# Antibody Fv variants against a Streptomyces beta/gamma crystallin

The Fv covered a surface of strands and adjoining loops on a beta/gamma crystallin from an unclassified Streptomyces, where charged and aromatic side chains lay close together. All structures and outcomes were computed rather than measured, so every statement about binding is a prediction drawn from a modeled interface.

Target: MALLILNRLHCNETTDGPGADDIYIKVGNERVWGEQEFGDEQERNIGVSRLFGSKVRVAVWEGDDAPSLDDRIGAFWVHSSQVGDGEQAEALTGDGSHYDLYYTVVAE

Starting Fv: VH: QVQLQESGAGLVKPSETLSLTCGVAGGSMSNYDWSWIRQPPGKGLEWIGEILHDGKADYNPSLKSRVTISVDTSKSQFSLKLSSVTAADTAVYYCARSEIPDSRILRTSYWGQGTLVTVSS VL: DIQMTQSPSILSASVGDRVTITCRASQSIDRNLAWYQQKPGKAPTLVIYDASTLQSGVPSRFSGTESGTEFTLTISSLQPDDFATYYCQQLLDYPETFGQGTKLEIK

Here is the predicted structure of the unmutated complex.
Amino acid sequence: MALLILNRLHCNETTDGPGADDIYIKVGNERVWGEQEFGDEQERNIGVSRLFGSKVRVAVWEGDDAPSLDDRIGAFWVHSSQVGDGEQAEALTGDGSHYDLYYTVVAE
Amino acid sequence: QVQLQESGAGLVKPSETLSLTCGVAGGSMSNYDWSWIRQPPGKGLEWIGEILHDGKADYNPSLKSRVTISVDTSKSQFSLKLSSVTAADTAVYYCARSEIPDSRILRTSYWGQGTLVTVSS
Amino acid sequence: DIQMTQSPSILSASVGDRVTITCRASQSIDRNLAWYQQKPGKAPTLVIYDASTLQSGVPSRFSGTESGTEFTLTISSLQPDDFATYYCQQLLDYPETFGQGTKLEIK
Repeated sequence: MALLILNRLHCNETTDGPGADDIYIKVGNERVWGEQEFGDEQERNIGVSRLFGSKVRVAVWEGDDAPSLDDRIGAFWVHSSQVGDGEQAEALTGDGSHYDLYYTVVAE
Repeated sequence: QVQLQESGAGLVKPSETLSLTCGVAGGSMSNYDWSWIRQPPGKGLEWIGEILHDGKADYNPSLKSRVTISVDTSKSQFSLKLSSVTAADTAVYYCARSEIPDSRILRTSYWGQGTLVTVSS
Repeated sequence: DIQMTQSPSILSASVGDRVTITCRASQSIDRNLAWYQQKPGKAPTLVIYDASTLQSGVPSRFSGTESGTEFTLTISSLQPDDFATYYCQQLLDYPETFGQGTKLEIK
């Protein structure tokens, strides 16, 4: 087993369209964080963790109350071989945006 | 070019242990997931489980109490043991490699040719 | 567990036809869906991954689309080599379940 720690999310640029983004994060099929509002150049601490086996999907979404209308900012796989690599970052650029998600993978 | 090949006994008696080995040629076992999938004759595919090169494994909950997947990187092999077999475990067994070629993509693009295991007295 | 319901179970078609095979997931799987082709006595071969991306070497007549929890494999002009059984697989969560298959037969 490995532990995924989501550290922080930095917005460089929100999605196309008017207004701020409302962001939530899924790990696997579970919403683990959000909804949180972002504007350009804003950063928020996350501070959640999840156990996983060999691999787990992490997805960042911008949306409203109707999930079928939500836009995917980006998604990526985290693999347990990343244990010991320290803090890493994933650039997510869906719908004209740019977010950086910072995370760490540790042994349980 | 990675190649996978299943080997093991094609006939297993009820209540005994089914044991298969997948030989991996033409590549490292590191940074990939190694899986077993089975297909009863005339039926669909069932995911059994997968293993990482360091021995961490994940199993189908429906089989978890009876299944063990193991890896021997020095021999470039991984294996399947399924205990207490019945006729319902008769199937073609495939080994496969799953990969994450970049952080965004998961795919299973390399499969062994499969081996039939029949459970019969 | 995430269930994958595939339809139709059997599809009869002629060379040159446009055919469509559908999988529905019991819950959201985003784009974590693969399509496989399997010929009798052979292992499955990957056709599409990430819902719509063609595997290297797969002809461009194959395509994949998604809408919500519904995923579609389309063959735009059926060729003799395309008669096979097709399976979808979700890869979001364990167990990485398959649909029950669609047998594509010559009419």

Binder residues are marked HC (heavy chain) or LC (light chain), and unmarked residues belong to the target. Numbering is sequential along each chain and follows no antibody scheme. Each design was made from, and compared with, the best so far, called the working design.

## HC D33F

HC Asp33, in CDR-H1, hydrogen-bonded to Ser54 and His79 and formed a salt bridge with Lys55. Phenylalanine was computed to be strongly favorable and was carried forward. Its ring lay against the same residues, suggesting that this site rewarded broad packing over charge pairing. Nearby, HC Asp54 gained a hydrogen bond to Ser80.

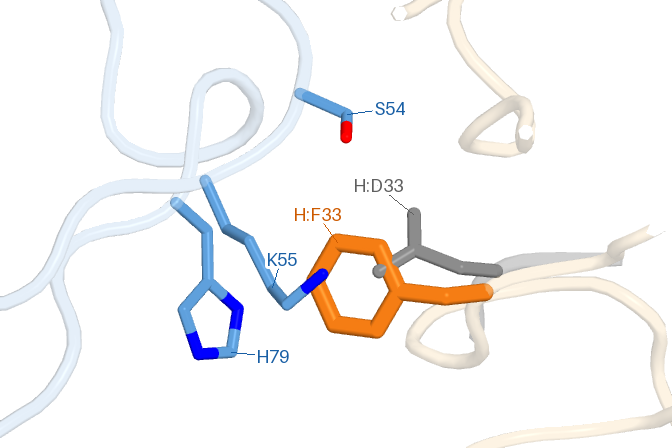
HC D33F with Ser54, Lys55 and His79, showing the old side chain in gray, the new in orange and target residues in blue. In every panel, a dashed line is a polar contact in that particular model; the text counts only contacts that most of the models share.

## HC D54S

HC Asp54, in CDR-H2, hydrogen-bonded to the helical residue Ser80. The change was computed to be strongly unfavorable. Serine made no lasting contact, and HC Leu52 lost Ser80 and Ser81, so the aspartate probably tethered this loop to the helix.

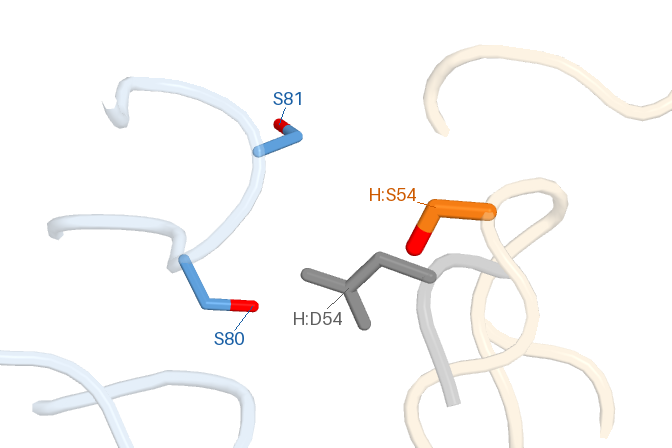
HC D54S with Ser80 and Ser81.

## HC K56V, HC I100Y and LC E96D

HC Lys56 (CDR-H2) touched Met1, Ala2 and Ser80, HC Ile100 (CDR-H3) touched Trp77, and LC Glu96 (CDR-L3) paired with Lys55. Computed to be favorable, the combination became the working design. HC Val56 rested against Gly53, Ser54 and Ser80, HC Tyr100 met His79, and LC Asp96 kept the salt bridge. Compact valine may have suited the target loop, but no change was tested alone.

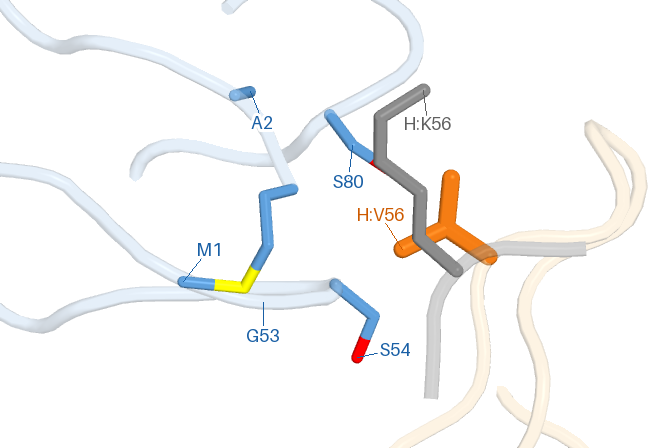
HC K56V with Met1, Ala2, Gly53, Ser54 and Ser80.

## HC Y100I and LC N32E

HC Tyr100 contacted His79, while LC Asn32, in CDR-L1, only grazed Arg57 and Trp77. The pair was computed to be favorable and was retained. The restored HC Ile100 returned to Trp77, and LC Glu32 lay against Trp77 and formed a salt bridge with Arg57. That charge pairing plausibly helped, although the reversion may also have contributed.

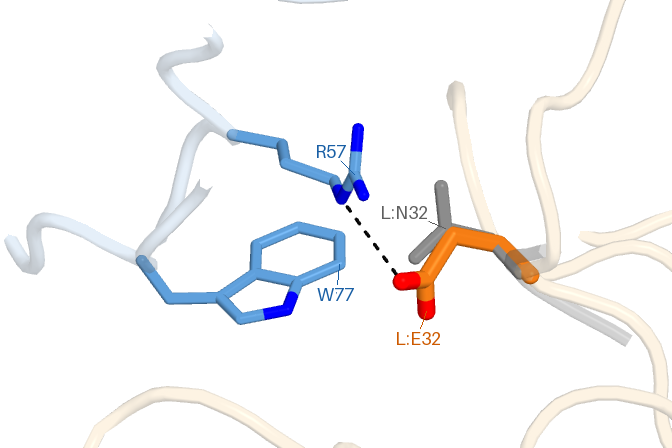
LC N32E with Arg57 and Trp77.

## LC R31Y and LC L91F

LC Arg31 sat near the like charge of Arg72, and LC Leu91 brushed Trp77. Together the changes were computed to be strongly unfavorable. LC Tyr31 contacted Leu69 and Arg72, while LC Phe91 still scarcely reached Trp77. These contacts did not explain the loss.

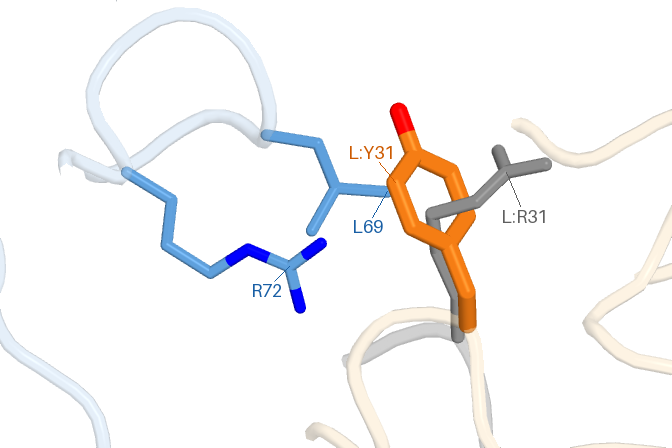
LC R31Y with Leu69 and Arg72.

## LC E32A and LC L92S

LC Glu32 engaged Arg57 and Trp77, and LC Leu92, in CDR-L3, covered Gly28, Asn29 and Arg57. Shortening both was computed to be highly unfavorable. Only glancing contacts remained at either position, so the cost probably came from losing charge pairing and packing around Arg57.

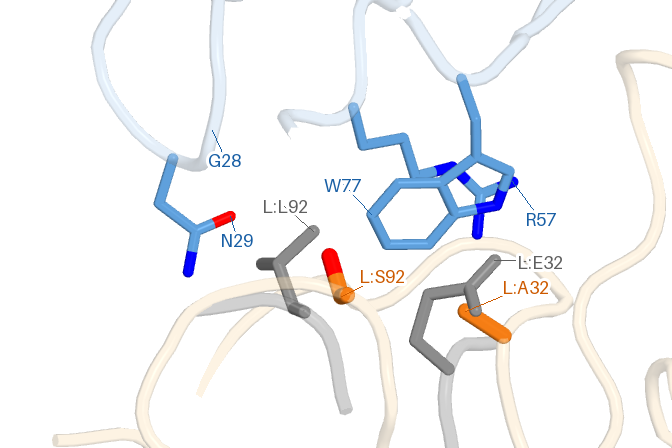
LC L92S and LC E32A with Gly28, Asn29, Arg57 and Trp77.

## HC R104G

HC Arg104, in CDR-H3, leaned on Phe76, formed a salt bridge with Glu90 and hydrogen-bonded to the Ala91 backbone. Glycine was computed to be strongly unfavorable. It merely skimmed Ala75, Phe76 and Trp77, and the backbone hydrogen bond between HC Ser103 and Trp77 disappeared. Beyond removing side-chain contacts, glycine may have loosened the loop.

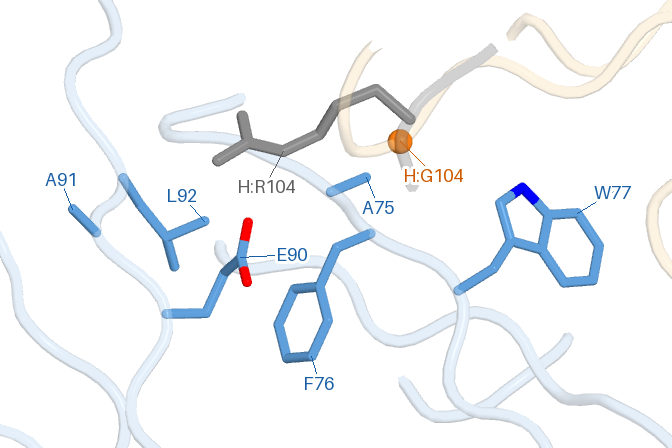
HC R104G with Phe76, Trp77, Glu90 and Ala91.

## HC F33L, LC E32Y and LC Y94D

HC Phe33 covered Ser54, Lys55 and His79, LC Glu32 paired with Arg57, and LC Tyr94 hydrogen-bonded to Ser54 and Lys55. This design was computed to be highly unfavorable. It could not be placed reliably on the target, leaving its contacts and the role of each change uncertain.

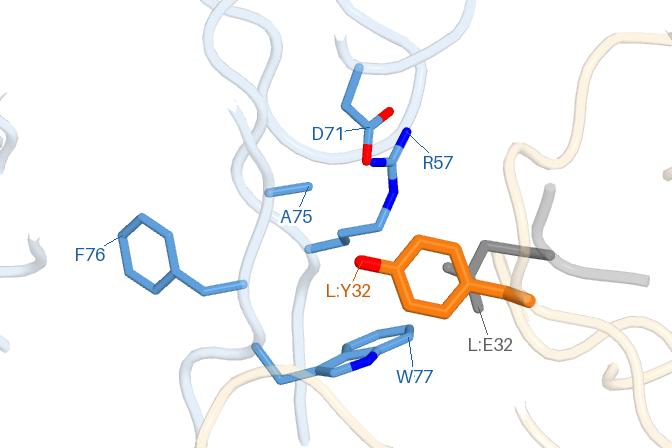
LC E32Y with Arg57, Asp71, Ala75, Phe76 and Trp77.

## HC F33V

The HC Phe33 ring spanned Ser54, Lys55 and His79. Valine was computed to be unfavorable. It reached only Lys55, suggesting that a nonpolar side chain here also needed enough size to cover the site.

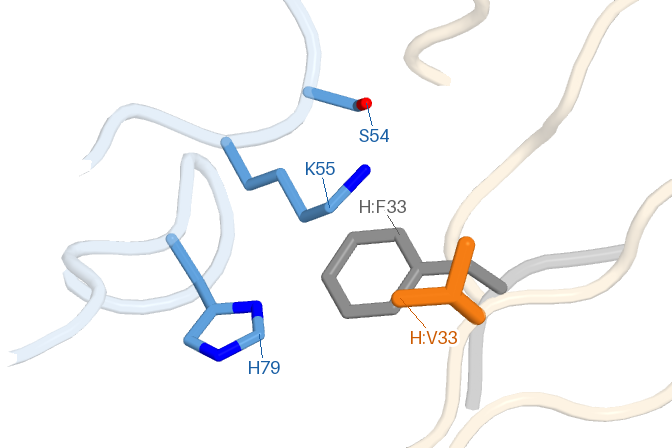
HC F33V with Ser54, Lys55 and His79.

## HC V56L and LC L92H

HC Val56 touched Gly53, Ser54 and Ser80, and LC Leu92 touched Gly28, Asn29 and Arg57. The computed effect was strongly unfavorable. HC Leu56 contacted Met1 and Ser80, while LC His92 hydrogen-bonded to Arg57. Each gave up packing against a target loop, which the new bond apparently could not offset.

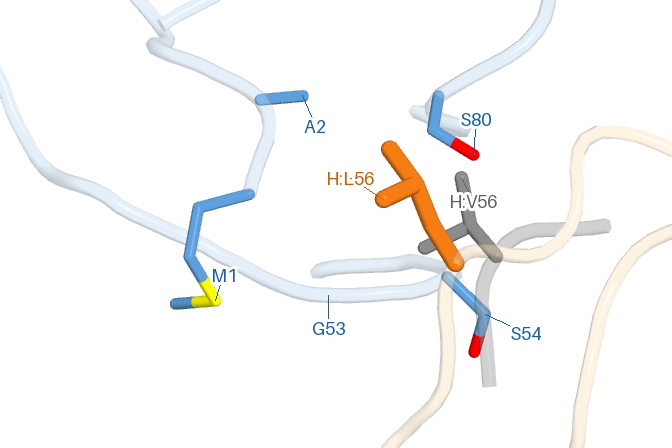
HC V56L with Met1, Gly53, Ser54 and Ser80.

## HC D58S and LC E32R

HC Asp58, in CDR-H2, touched Gly53 and hydrogen-bonded to the Ser54 backbone and side chain, while LC Glu32 paired with Arg57. The changes were computed to be unfavorable by a wide margin. Neither new residue held a contact, and the Fv shifted on the target. Repulsion between LC Arg32 and Arg57 was a plausible cause, though it was not isolated.

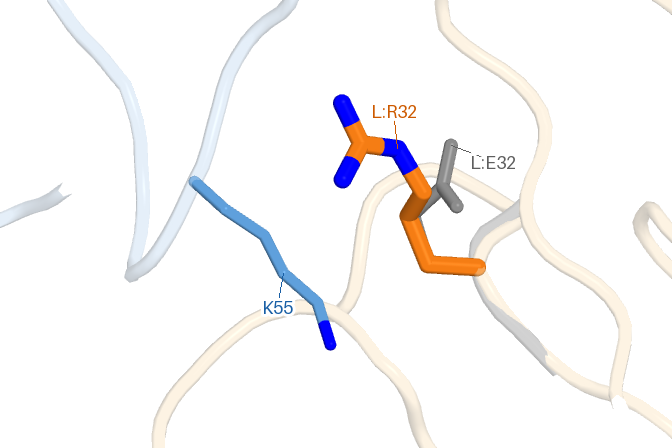
LC E32R with Lys55, the earlier binder superimposed on the new pose.

## LC D30I

LC Asp30, in CDR-L1, touched Trp61 and formed salt bridges with Arg57 and Arg72. Isoleucine was computed to be unfavorable. It still contacted Arg57 and Trp61, but this basic patch probably preferred a side chain that could balance its charge.

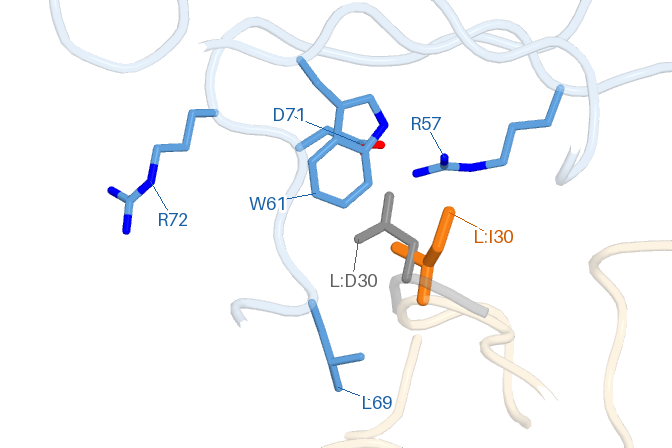
LC D30I with Arg57, Trp61 and Arg72.

## HC R104L and LC D96F

HC Arg104 engaged Phe76, Glu90 and Ala91, whereas LC Asp96 by now only grazed Lys55. The nonpolar pair was computed to be strongly unfavorable. LC Phe96 gained packing with Lys55 and Trp77, but HC Leu104 made only marginal contacts. Losing the arginine's polar interactions may have outweighed any gain.

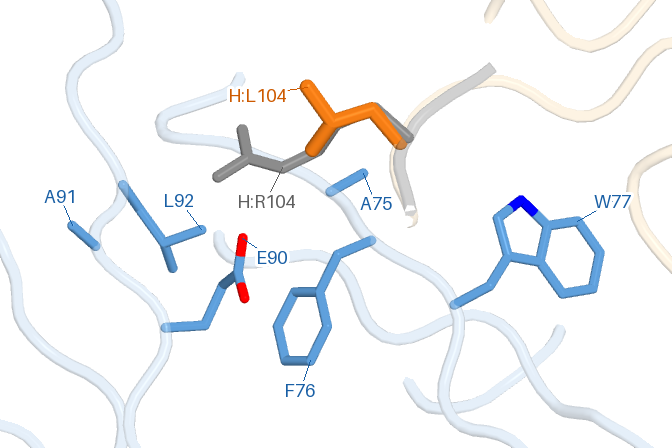
HC R104L with Phe76, Trp77, Glu90 and Ala91.

## HC D58N, HC R104Q and HC L106W

HC Asp58 bonded to Ser54, HC Arg104 paired with Glu90, and HC Leu106, in CDR-H3, lay against Lys55 and Trp77. The set was computed to be highly unfavorable. HC Asn58 kept a bond to Ser54 and HC Trp106 kept the leucine's partners, while HC Gln104 offered only a backbone hydrogen bond to Arg57. Losing Glu90 and Ala91 again was a likely contributor.

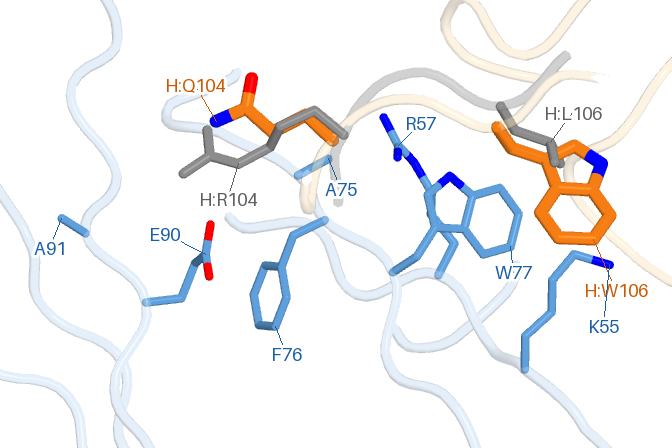
HC R104Q and HC L106W with Lys55, Arg57, Trp77 and Glu90.

## HC L106M

HC Leu106 sat against Lys55 and Trp77. Methionine was computed to be unfavorable. Its partners were unchanged, although HC Phe33 lost His79. The contacts gave no clear reason, but branched leucine may have fitted better than a flexible chain.

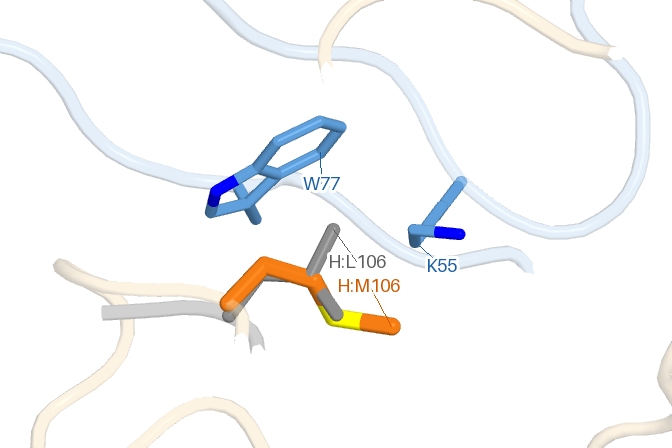
HC L106M with Lys55 and Trp77.

## HC L52K and LC Q27T

HC Leu52 (CDR-H2) touched Ser81, and LC Gln27 (CDR-L1) hydrogen-bonded to Asn29. The computed outcome was unfavorable. LC Thr27 preserved its bond, but HC Lys52 contacted His79 instead, and HC Asp54 lost its bond to the Ser81 backbone. A looser fit against the helix may have been responsible.

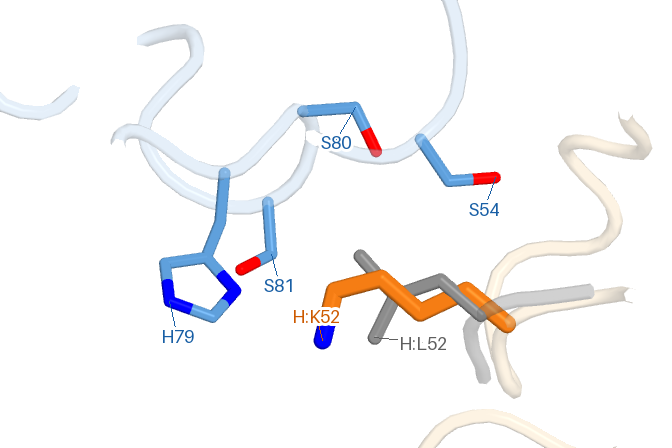
HC L52K with Ser54, His79, Ser80 and Ser81.

## HC D58Q

HC Asp58 contacted Gly53 and hydrogen-bonded to Ser54. Glutamine was computed to be roughly neutral and was not adopted. It kept the Gly53 contact and the bond to the Ser54 backbone, suggesting that negative charge was dispensable here.

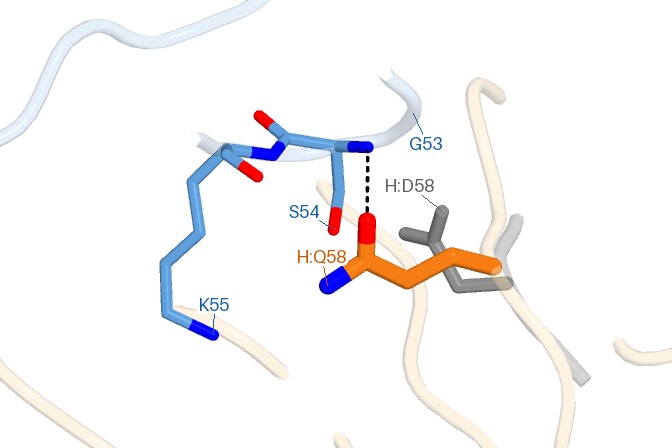
HC D58Q with Gly53, Ser54 and Lys55.

## HC V56I, LC E32A and LC D93L

HC Val56 touched Gly53, Ser54 and Ser80, LC Glu32 engaged Arg57 and Trp77, and LC Asp93 brushed Gly28 and Asn29. The combination was computed to be unfavorable. HC Ile56 kept the valine's partners and LC Leu93 rested on Gly28, but LC Ala32 had no stable contact. The missing Arg57 salt bridge was the likeliest cost.

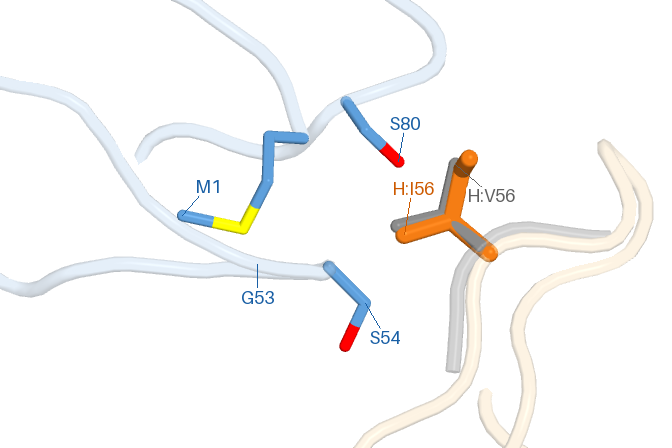
HC V56I with Met1, Gly53, Ser54 and Ser80.

## HC D33F, HC K56V, LC N32E and LC E96D combined

The best design overall was the fourth, which differed from the start by these changes. It was computed to be far more favorable than the starting Fv, and its interface was modeled with confidence.

Final Fv: VH: QVQLQESGAGLVKPSETLSLTCGVAGGSMSNYFWSWIRQPPGKGLEWIGEILHDGVADYNPSLKSRVTISVDTSKSQFSLKLSSVTAADTAVYYCARSEIPDSRILRTSYWGQGTLVTVSS VL: DIQMTQSPSILSASVGDRVTITCRASQSIDRELAWYQQKPGKAPTLVIYDASTLQSGVPSRFSGTESGTEFTLTISSLQPDDFATYYCQQLLDYPDTFGQGTKLEIK

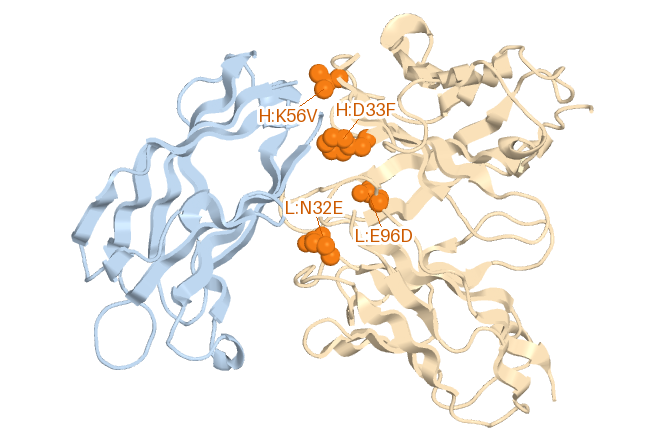
The whole complex, with the target in pale blue, the binder in pale orange and side chains differing from the start as orange spheres.

On the heavy chain, the predictions favored an aromatic ring at HC 33 over Ser54, Lys55 and His79, aspartate at HC 54 against the helix, arginine at HC 104 reaching Glu90, and leucine at HC 106 against Lys55 and Trp77. On the light chain, they favored an acid at LC 30, facing Arg57 and Arg72. Each preference was supported by a single change. Support for glutamate at LC 32, leucine at LC 92 and a compact nonpolar residue at HC 56 came only from combined changes, while HC 58 tolerated glutamine.

The predictions argued against shortening the main contact residues or removing the acids facing the target's arginines. Nonpolar bulk was no general remedy: trading charge pairing for packing was favored with phenylalanine at HC 33, but disfavored with isoleucine at LC 30.